The target was a bacterial rhodanese-related sulfurtransferase, possibly a single domain of the full protein. Its site was a patch of strands and neighbouring loops, and the binder was a nanobody of 125 residues.

Target sequence: MDALQELQRWYRSQCDGDWEHGCGVEIGTLDNPGWRVSINLVDTDLAEQPFAEVQRLEHETDWIHCRVRDGKWEGHGGPFMLEEILRTFLAWAAQSQTV

Starting nanobody: QVQLVESGGGVVQPGRSLRLSCAASGSISSFDDLGWYRQAPGKQRELVASILVSNDSTNYADSVKGRFTISRDNSKNTMYLQMNSLKPEDTAVYYCYAFKLNERGGEITGASSYWGQGTQVTVSS

A model of the two together, with the target as the first chain:
């Protein structure tokens, strides 16, 4: 499934008339070439789910750093990494699904 | 400005070992990732090995796994690449590399990279 389609499905699944008013998903660019993604986890299925920090900092354009901090999932990466940032979140979010 | 200077390159026979050093003009513990790249004639520069400063976890190209070891000594501001069981296909210019996440007020704002000038390694039979 396309990462954008999967993100949209996750976003829709968390909407309850309340959560989405807190800017649940934010995507923007960095000061240097790159991307940031901020996803509000409070009152979502992921609020208590542990996340192991992801760090691949080997390349100036293909770097990625993801963590959970202050009730938010935060992903940052180089200019070509937006899709991988999103897939990192979505893979983790899929772990909350009932098997 | 941070400068990285490689040393330890040379000409060796197959099966021998070399140790490359990369000296930094500043503290290497201030970076987020340290590594070695190489470039053979007519080829693209490729990652050889890297070490994540926060926890010393390492990553190696498949072609060097089990033969090469990256390490660092913070007190000497130096990182190393131990190259064992060298093969002719390891012949390349080796570059040291450092990566830093740029932060402002605890927020990541981007990244910076730093490169050495390179040292030649030649493995000739």
């Amino acid at each position: 499934m396309d990462a954008l389609q999967e993100l949209q499905r996750w976003y829709r699944s968390q909407c309850d008339g309340d959560w989405e008013h807190g800017c649940g998903v934010e995507i923007g660019t960095l000061d240097n070439p790159g991307w940031r993604v901020s996803i509000n986890l409070v009152d979502t299925d992921l609020a208590e789910q542990p996340f192991a920090e992801v760090q691949r900092l080997e390349h100036e354009t293909d770097w990625i750093h993801c963590r959970v901090r202050d009730g938010k999932w935060e992903g940052h990466g180089g200019p070509f990494m937006l899709e991988e940032i999103l897939r990192t979140f979505l893979a983790w979010a899929a772990q909350s699904q009932t098997v | 400005q941070v400068q990285l200077v490689e040393s330890g390159g040379g000409v060796v026979q197959p099966g021998r070992s070399l140790r490359l050093s990369c000296a930094a003009s500043g503290s290497i513990s201030s970076f987020d990732d340290l590594g070695w790249y190489r470039q053979a004639p007519g080829k693209q520069r490729e990652l050889v090995a890297s070490i994540l400063v926060s926890n010393d976890s390492t990553n190696y190209a498949d072609s060097v796994k089990g033969r090469f070891t990256i390490s660092r000594d913070n007190s000497k501001n130096t990182m190393y690449l131990q190259m064992n069981s060298l093969k002719p296909e390891d012949t390349a210019v080796y570059y040291c590399y450092a990566f830093k996440l740029n932060e402002r007020g605890g927020e990541i704002t981007g990244a910076s990279s730093y490169w050495g000038q390179g040292t030649q390694v030649t493995v000739s039979s």

Numbering runs sequentially along each chain and follows no antibody scheme. The site included a target loop bearing Leu57, Glu58, His59, Glu60 and Trp63, another bearing Asp31 and Asn32, and strand residues such as Gln55, His65, Arg69 and His76. From here on, residues belong to the binder unless marked as the target's.

Nothing was assayed: all structures and effects on binding were a model's predictions. Each mutant was built on and compared with the template, the best design so far, which at first was the starting nanobody.

## Mutant 1: S54N+N59D+Y97L

Ser54 grazed target Gln55, Asn59 hydrogen-bonded to target Glu58, and Tyr97 in CDR3 bonded to the backbone of target Glu58 and Glu60. Predicted affinity decreased. Leu97 rested against target Leu57 but had no hydroxyl for the backbone bonds, while Asp59 lost hold of target Glu58, perhaps through charge repulsion. Either loss could have been responsible.

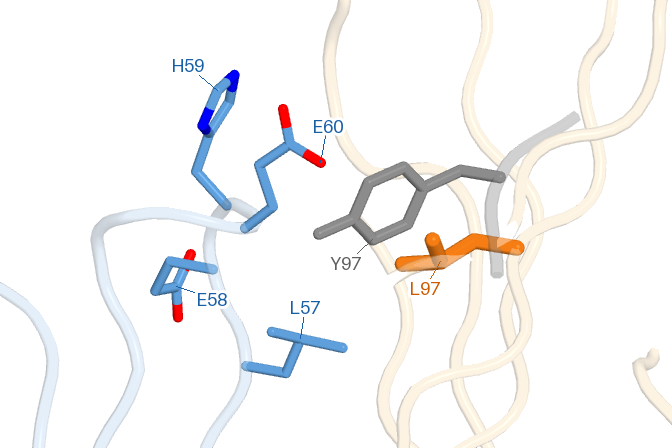
Y97L beside target Leu57 to Glu60, with the old side chain gray, the new one orange and target residues blue. Each close-up shows one of several predicted models, with close polar atoms joined by dashes; the text follows the consensus of the predictions, so the two can differ.

## Mutant 2: D32N+L101D+I108T

Asp32 in CDR1 only brushed target Leu57. In CDR3, Leu101 lay against target Leu57, Trp63 and His65, and Ile108 against target Trp63, His65 and His76. Predicted affinity was far lower, and the mutant could not be placed reliably on the target. Putting a charge and a hydroxyl into this hydrophobic cluster probably disrupted it.

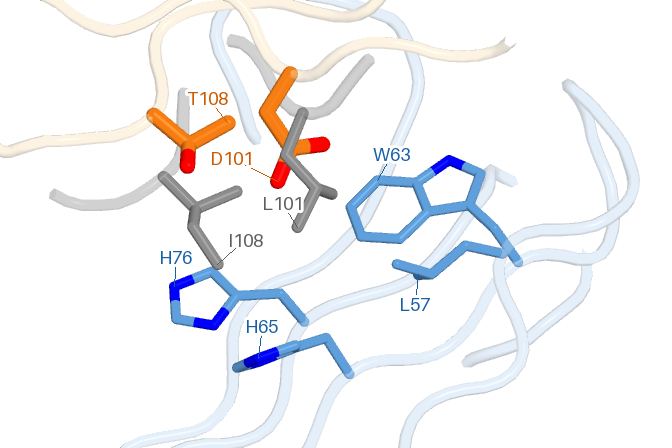
L101D and I108T, laid onto the template's pose, with target Leu57, Trp63, His65 and His76.

## Mutant 3: N102L

Asn102 in CDR3 made a hydrogen bond to target Asn32. With leucine there, predicted affinity increased, and this mutant became the template. Leu102 had no lasting contact, but target Asn32 exchanged a bond with the Thr109 backbone for one with the Ala111 backbone. These contacts did not clearly explain the gain.

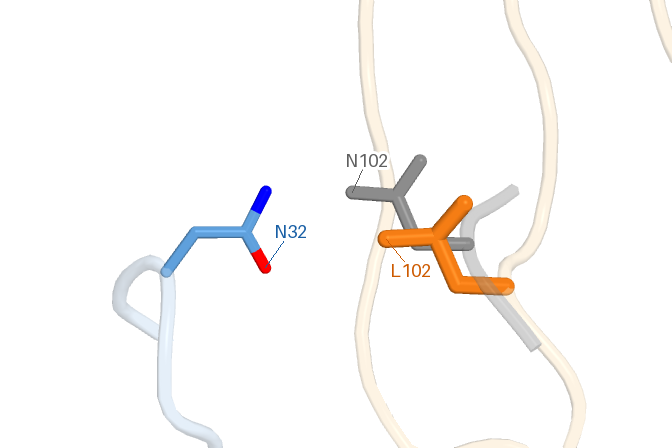
N102L near target Asn32.

## Mutant 4: D32N+D33G+S57G

In CDR1, Asp32 skimmed target Leu57, while Asp33 pressed on target Leu57 and the like-charged Glu58. Ser57 in CDR2 had no regular partner. The mutant was superior by the score, and all three replacements were carried forward. Asn32 and Gly33 hardly reached target Leu57, and Ser50 settled against target Glu58. Less negative charge beside an acidic loop was a plausible cause, though no replacement was isolated.

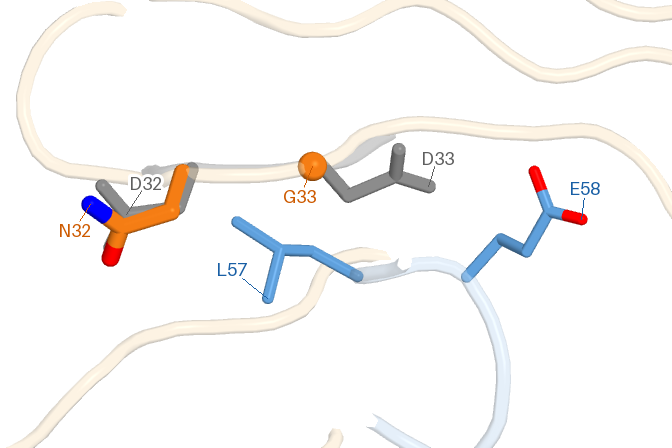
D33G and D32N with target Leu57 and Glu58.

## Mutant 5: N32D+L102N+R104K

Binder Asn32 lay at the edge of target Leu57, Leu102 at the edge of target Asn32, and Arg104 in CDR3 formed a salt bridge with target Asp31. Predicted affinity was about the same, so the template stayed. Asp32 and Asn102 remained peripheral, and Lys104 did not keep the bridge, which suggested that it contributed little.

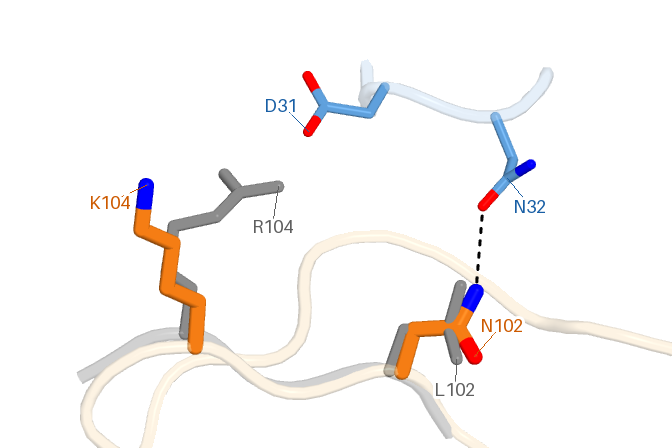
L102N and R104K with target Asp31 and Asn32.

## Mutant 6: L52N+F99Y+A111L

Leu52 in CDR2 covered target Gln55 and Leu57. In CDR3, Phe99 met target Leu57 and Trp63, and Ala111 sat on the same tryptophan. Predicted affinity decreased sharply. Asn52 lost contact, Tyr99 lay on target Leu57 and Glu58, and Leu111 spanned target Leu57 and Trp63. Tyr97 also lost its bond to the backbone of target Glu60. Lost hydrophobic cover and added bulk may both have hurt.

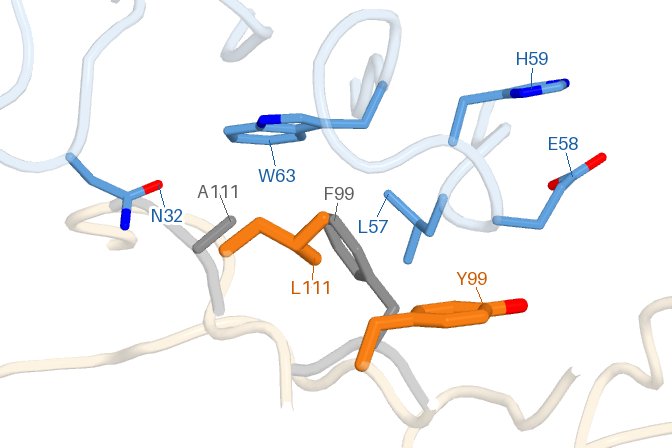
A111L and F99Y with target Asn32, Leu57, Glu58, His59 and Trp63.

## Mutant 7: L102N

Leu102, which scarcely reached target Asn32, was returned to asparagine. Predicted affinity was essentially unchanged, and the template kept leucine. Asn102 made only a glancing contact, without its original hydrogen bond. The earlier advantage of leucine thus seemed to depend on the surrounding sequence.

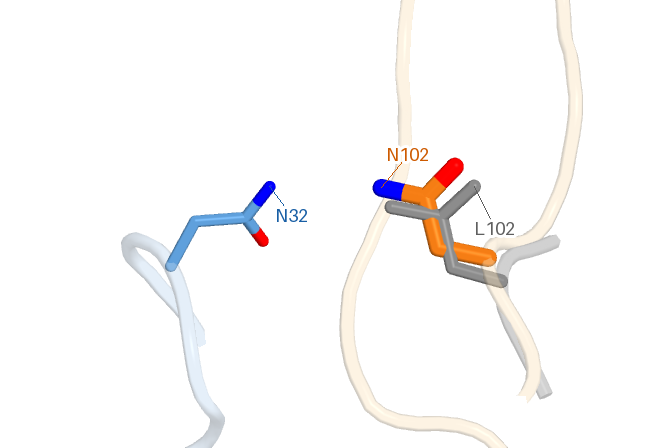
L102N near target Asn32.

## Mutant 8: G110D

Gly110 in CDR3 made faint contact with target Leu30 and Asn32. The aspartate mutant was inferior by the score. Asp110 bonded to the backbone of target Asp31 and Asn32, but came close to the former's negative charge, and Thr109 lost its backbone pairing with target Asp31. Repulsion and the lost pairing probably outweighed the new bonds.

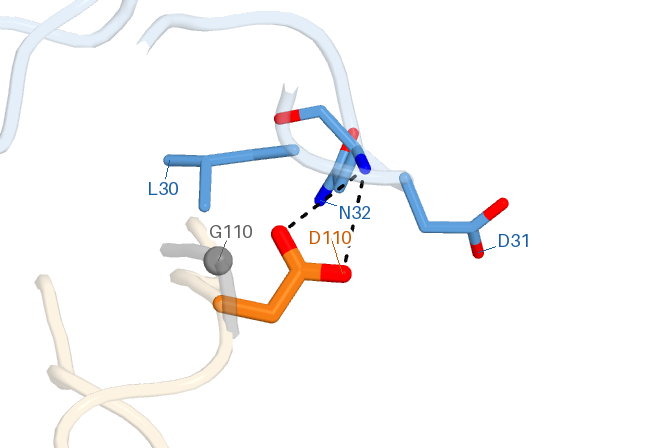
G110D with target Leu30, Asp31 and Asn32.

## Mutant 9: G33N+F99L+L102I

Gly33 brushed target Leu57, Phe99 leaned on target Leu57 and Trp63, and Leu102 grazed target Asn32. Predicted affinity was lower. Asn33 gained a bond to the backbone of target Leu57, Leu99 no longer reached target Trp63, and Ile102 stayed marginal. Ser50 lost its close fit against target Glu58, so a side chain at position 33 may have disturbed that region, but the replacements could not be separated.

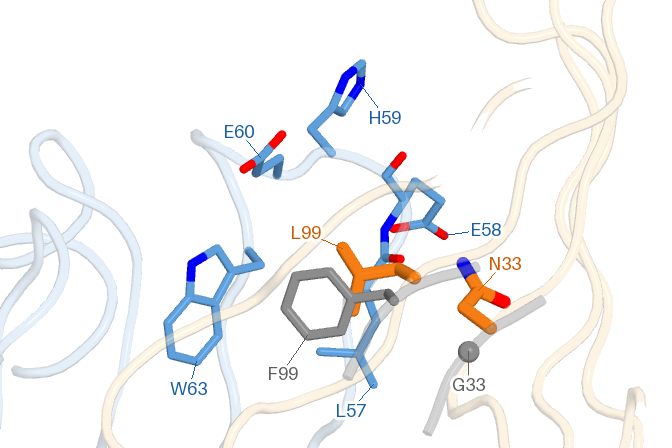
F99L and G33N with target Leu57 to Glu60 and Trp63.

## Mutant 10: G33R+N59K+Y97F

In this template Gly33 lightly touched target Leu57, and Asn59 target Glu58. Tyr97 lay against that glutamate and bonded to the backbone of target Glu60. The mutant was far inferior by the score. Arg33 and Lys59 both formed salt bridges with target Glu58, yet Tyr37, Leu47 and Ser50 lost contacts with it, and Phe97 made no hydrogen bond. Flexible charged side chains apparently could not substitute for the fitted pocket and the tyrosine hydroxyl.

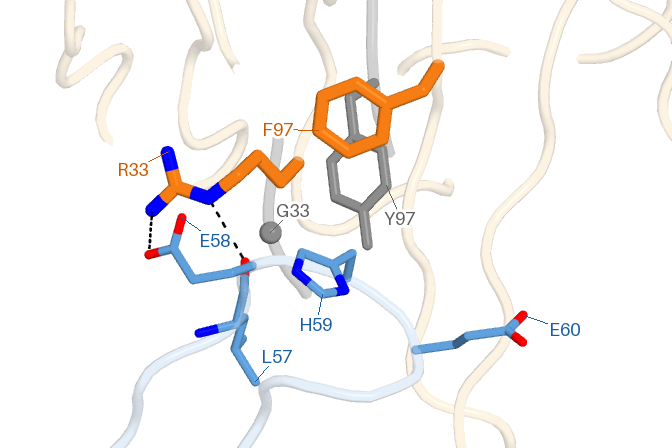
Y97F and G33R with target Leu57 to Glu60.

## Mutant 11: D56G+F99L+S112T

Neither Asp56 in CDR2 nor Ser112 in CDR3 had a consistent contact, whereas Phe99 rested on target Leu57 and Trp63. Predicted affinity was higher, and the mutant became the template. Leu99 met target Leu57 and His59, and Thr112 just reached target Glu60. Tyr97 gained a bond to the backbone of target His59, and Ile108 closed onto target Trp63. Since F99L had also appeared in the inferior mutant 9, its companions probably mattered, perhaps through the removal of another negative charge.

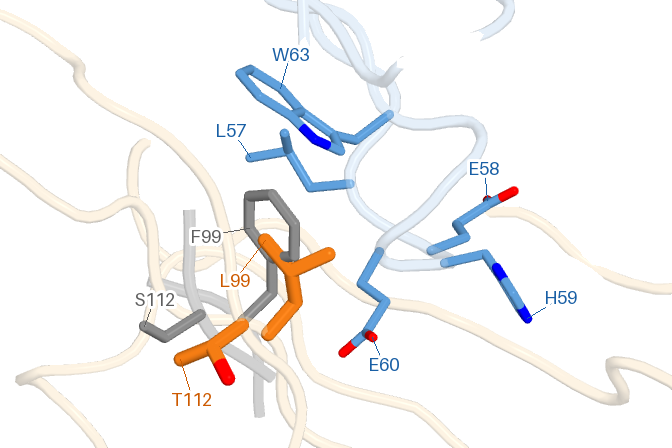
F99L and S112T with target Leu57 to Glu60 and Trp63.

## Mutant 12: S50Y+L99M+G106Y

Ser50 in CDR2 hydrogen-bonded to target Glu58, Leu99 touched target Leu57 and His59, and the Gly106 backbone in CDR3 bonded to target Arg69. The combination decreased predicted affinity. Tyr50 lay over target Leu57 and Glu58 without serine's bond, Met99 reached target Leu57, Glu60 and Trp63, and the Tyr106 backbone switched to target Arg67. Leu52, Tyr97 and Ile108 all lost contacts, suggesting that the larger side chains displaced their neighbours.

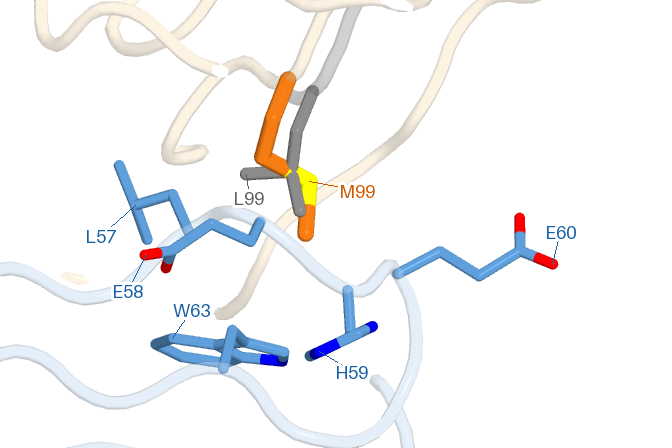
L99M with target Leu57 to Glu60 and Trp63.

## Mutant 13: A111W

Ala111 sat against target Trp63. With tryptophan in its place, predicted affinity was lower. Trp111 kept that contact and added target Asn32, Pro33 and Glu60, but Tyr97 and Leu99 lost contacts with target His59, and the Glu107 salt bridge moved from target Arg69 to target Arg36. The large ring probably fitted only at the expense of the surrounding interface.

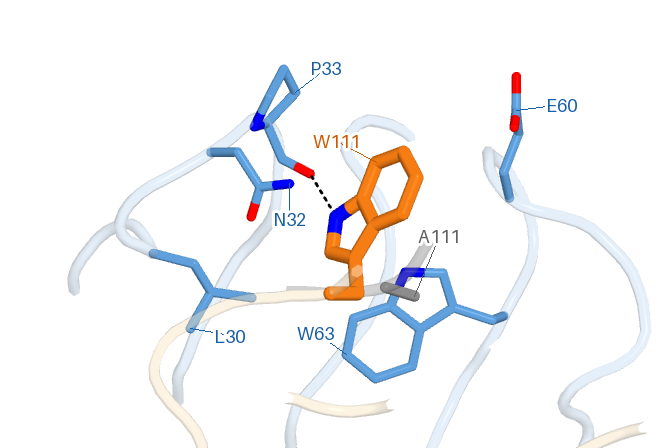
A111W with target Leu30, Asn32, Pro33, Glu60 and Trp63.

## Mutant 14: N32S+L101V+G110S

Leu101 nestled among target Leu57, Trp63 and His65. Binder Asn32 skimmed target Leu57, and Gly110 skimmed target Leu30, Asn32 and Trp63. Predicted affinity decreased greatly. Both serines stayed peripheral, Val101 hardly reached the hydrophobic patch, and Ser50 and Asn59 lost their bonds to target Glu58. Valine was probably too short, although it was not tested alone.

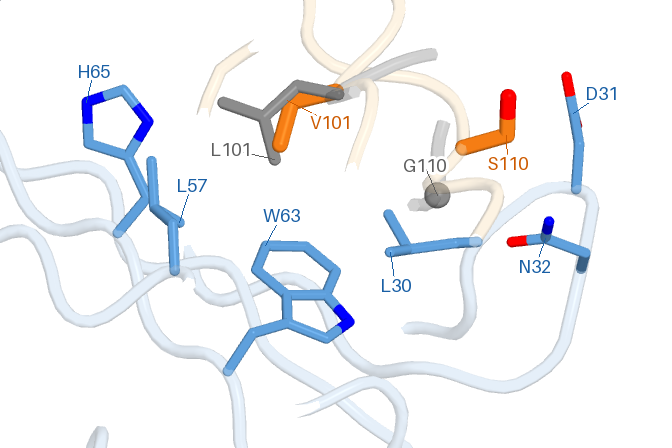
L101V and G110S with target Leu30 to Asn32, Leu57, Trp63 and His65.

## Mutant 15: L102D

Leu102 still made only passing contact with target Asn32. Aspartate gave a lower predicted affinity. Asp102 hydrogen-bonded to that asparagine, but Ser50 and Asn59 lost their bonds to target Glu58, and Tyr97 its bond to target His59. Because the similarly sized asparagine had been tolerated in mutant 7, the added charge was the likelier cause.

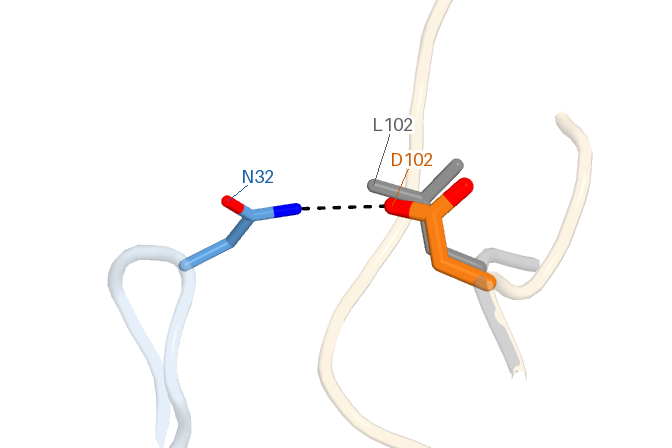
L102D near target Asn32.

## Mutant 16: S54G+Y97M+L101T

Ser54 in CDR2 hydrogen-bonded to target Gln55, Tyr97 bonded along the backbone of target Glu58 to Glu60, and Leu101 fitted against target Leu57, Trp63 and His65. This mutant was much inferior by the score. Gly54 lost its partner, Met97 merely lay against target Glu58, and Thr101 fell short of close contact. Weakening polar and hydrophobic anchors together likely explained the size of the drop.

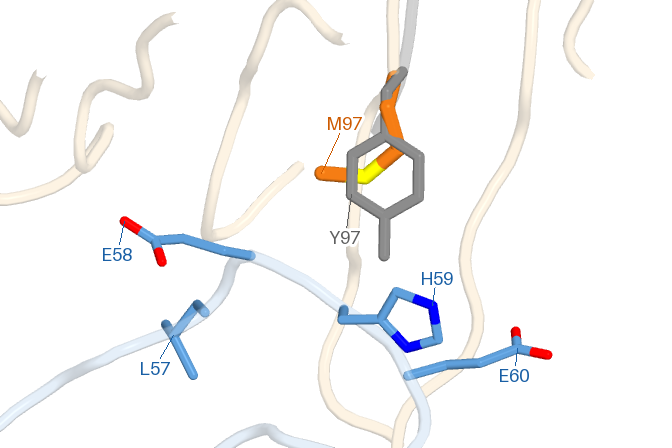
Y97M with target Leu57 to Glu60.

## Mutant 17: N59R+Y97N+T109M

Asn59 in CDR2 bonded to target Glu58, and Tyr97 to the backbone of the same loop. Thr109 in CDR3 touched target Asp31 and paired backbones with target Asn32. Predicted affinity was lower than the template's. Arg59 formed a salt bridge with target Glu58 but also approached the positive target Arg56, while Asn97 and Met109 kept only faint contacts. The bridge apparently did not repay the lost hydrogen bonds.

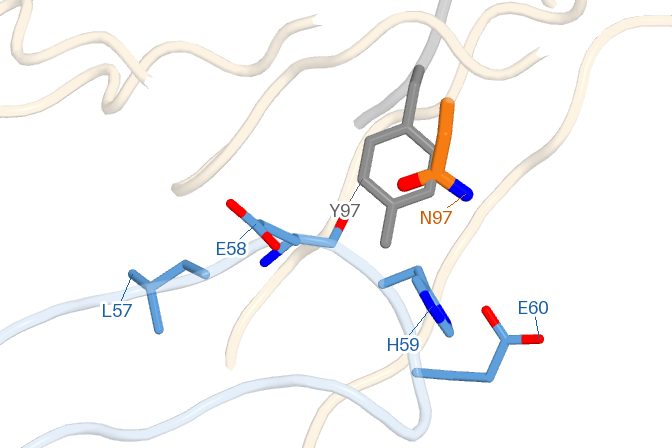
Y97N with target Leu57 to Glu60.

## Mutant 18: S50D+L52M+T109N

Ser50 bonded to target Glu58, Leu52 covered target Gln55 and Leu57, and Thr109 lay along target Asp31 and Asn32. Predicted affinity was much lower. The binder shifted, with Asp50 bonding to the backbone of target Leu57, Met52 lying on target Glu53 to Gln55, and Asn109 pairing with the backbone of target Asp31. A carboxylate in the pocket for target Glu58 may have driven the move.

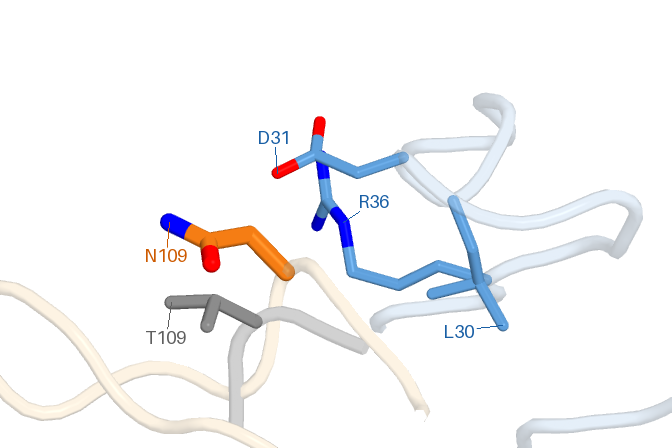
T109N, with the template laid onto the mutant's pose, beside target Leu30, Asp31 and Arg36.

## The final design and the target's preferences

Mutant 11 was the best design overall. It carried D32N+D33G+D56G+S57G+F99L+N102L+S112T, its predicted affinity was far higher than that of the start, and its interface was modelled with confidence.

Final nanobody: QVQLVESGGGVVQPGRSLRLSCAASGSISSFNGLGWYRQAPGKQRELVASILVSNGGTNYADSVKGRFTISRDNSKNTMYLQMNSLKPEDTAVYYCYALKLLERGGEITGATSYWGQGTQVTVSS

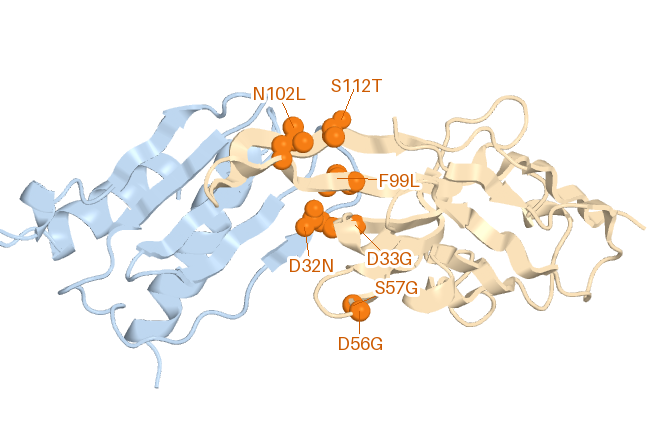
The final complex, with the target pale blue, the binder pale orange and the side chains that differ from the start as orange spheres.

The predictions favored an uncharged pocket around target Glu58, built from framework Tyr37 and Leu47 and the small polar Ser50 and Asn59, with Tyr97 bonding along the target loop's backbone. They also favored aliphatic side chains of sufficient reach, namely Leu52, Leu99, Leu101 and Ile108, across target Leu57, Trp63 and the nearby histidines. Every mutant that replaced Tyr97 or Leu101 was inferior, though each carried other replacements too. At the rim, Ser54, Glu107, Thr109 and Ser113 made polar contacts with target Gln55, Arg69, Asn32 and Glu60, respectively.

Small residues were preferred at binder positions 33, 110 and 111, as was less negative charge overall. The predictions argued against new aspartates near the site, short or polar residues in the hydrophobic cluster, and bulky or basic side chains that won new contacts at the cost of existing ones.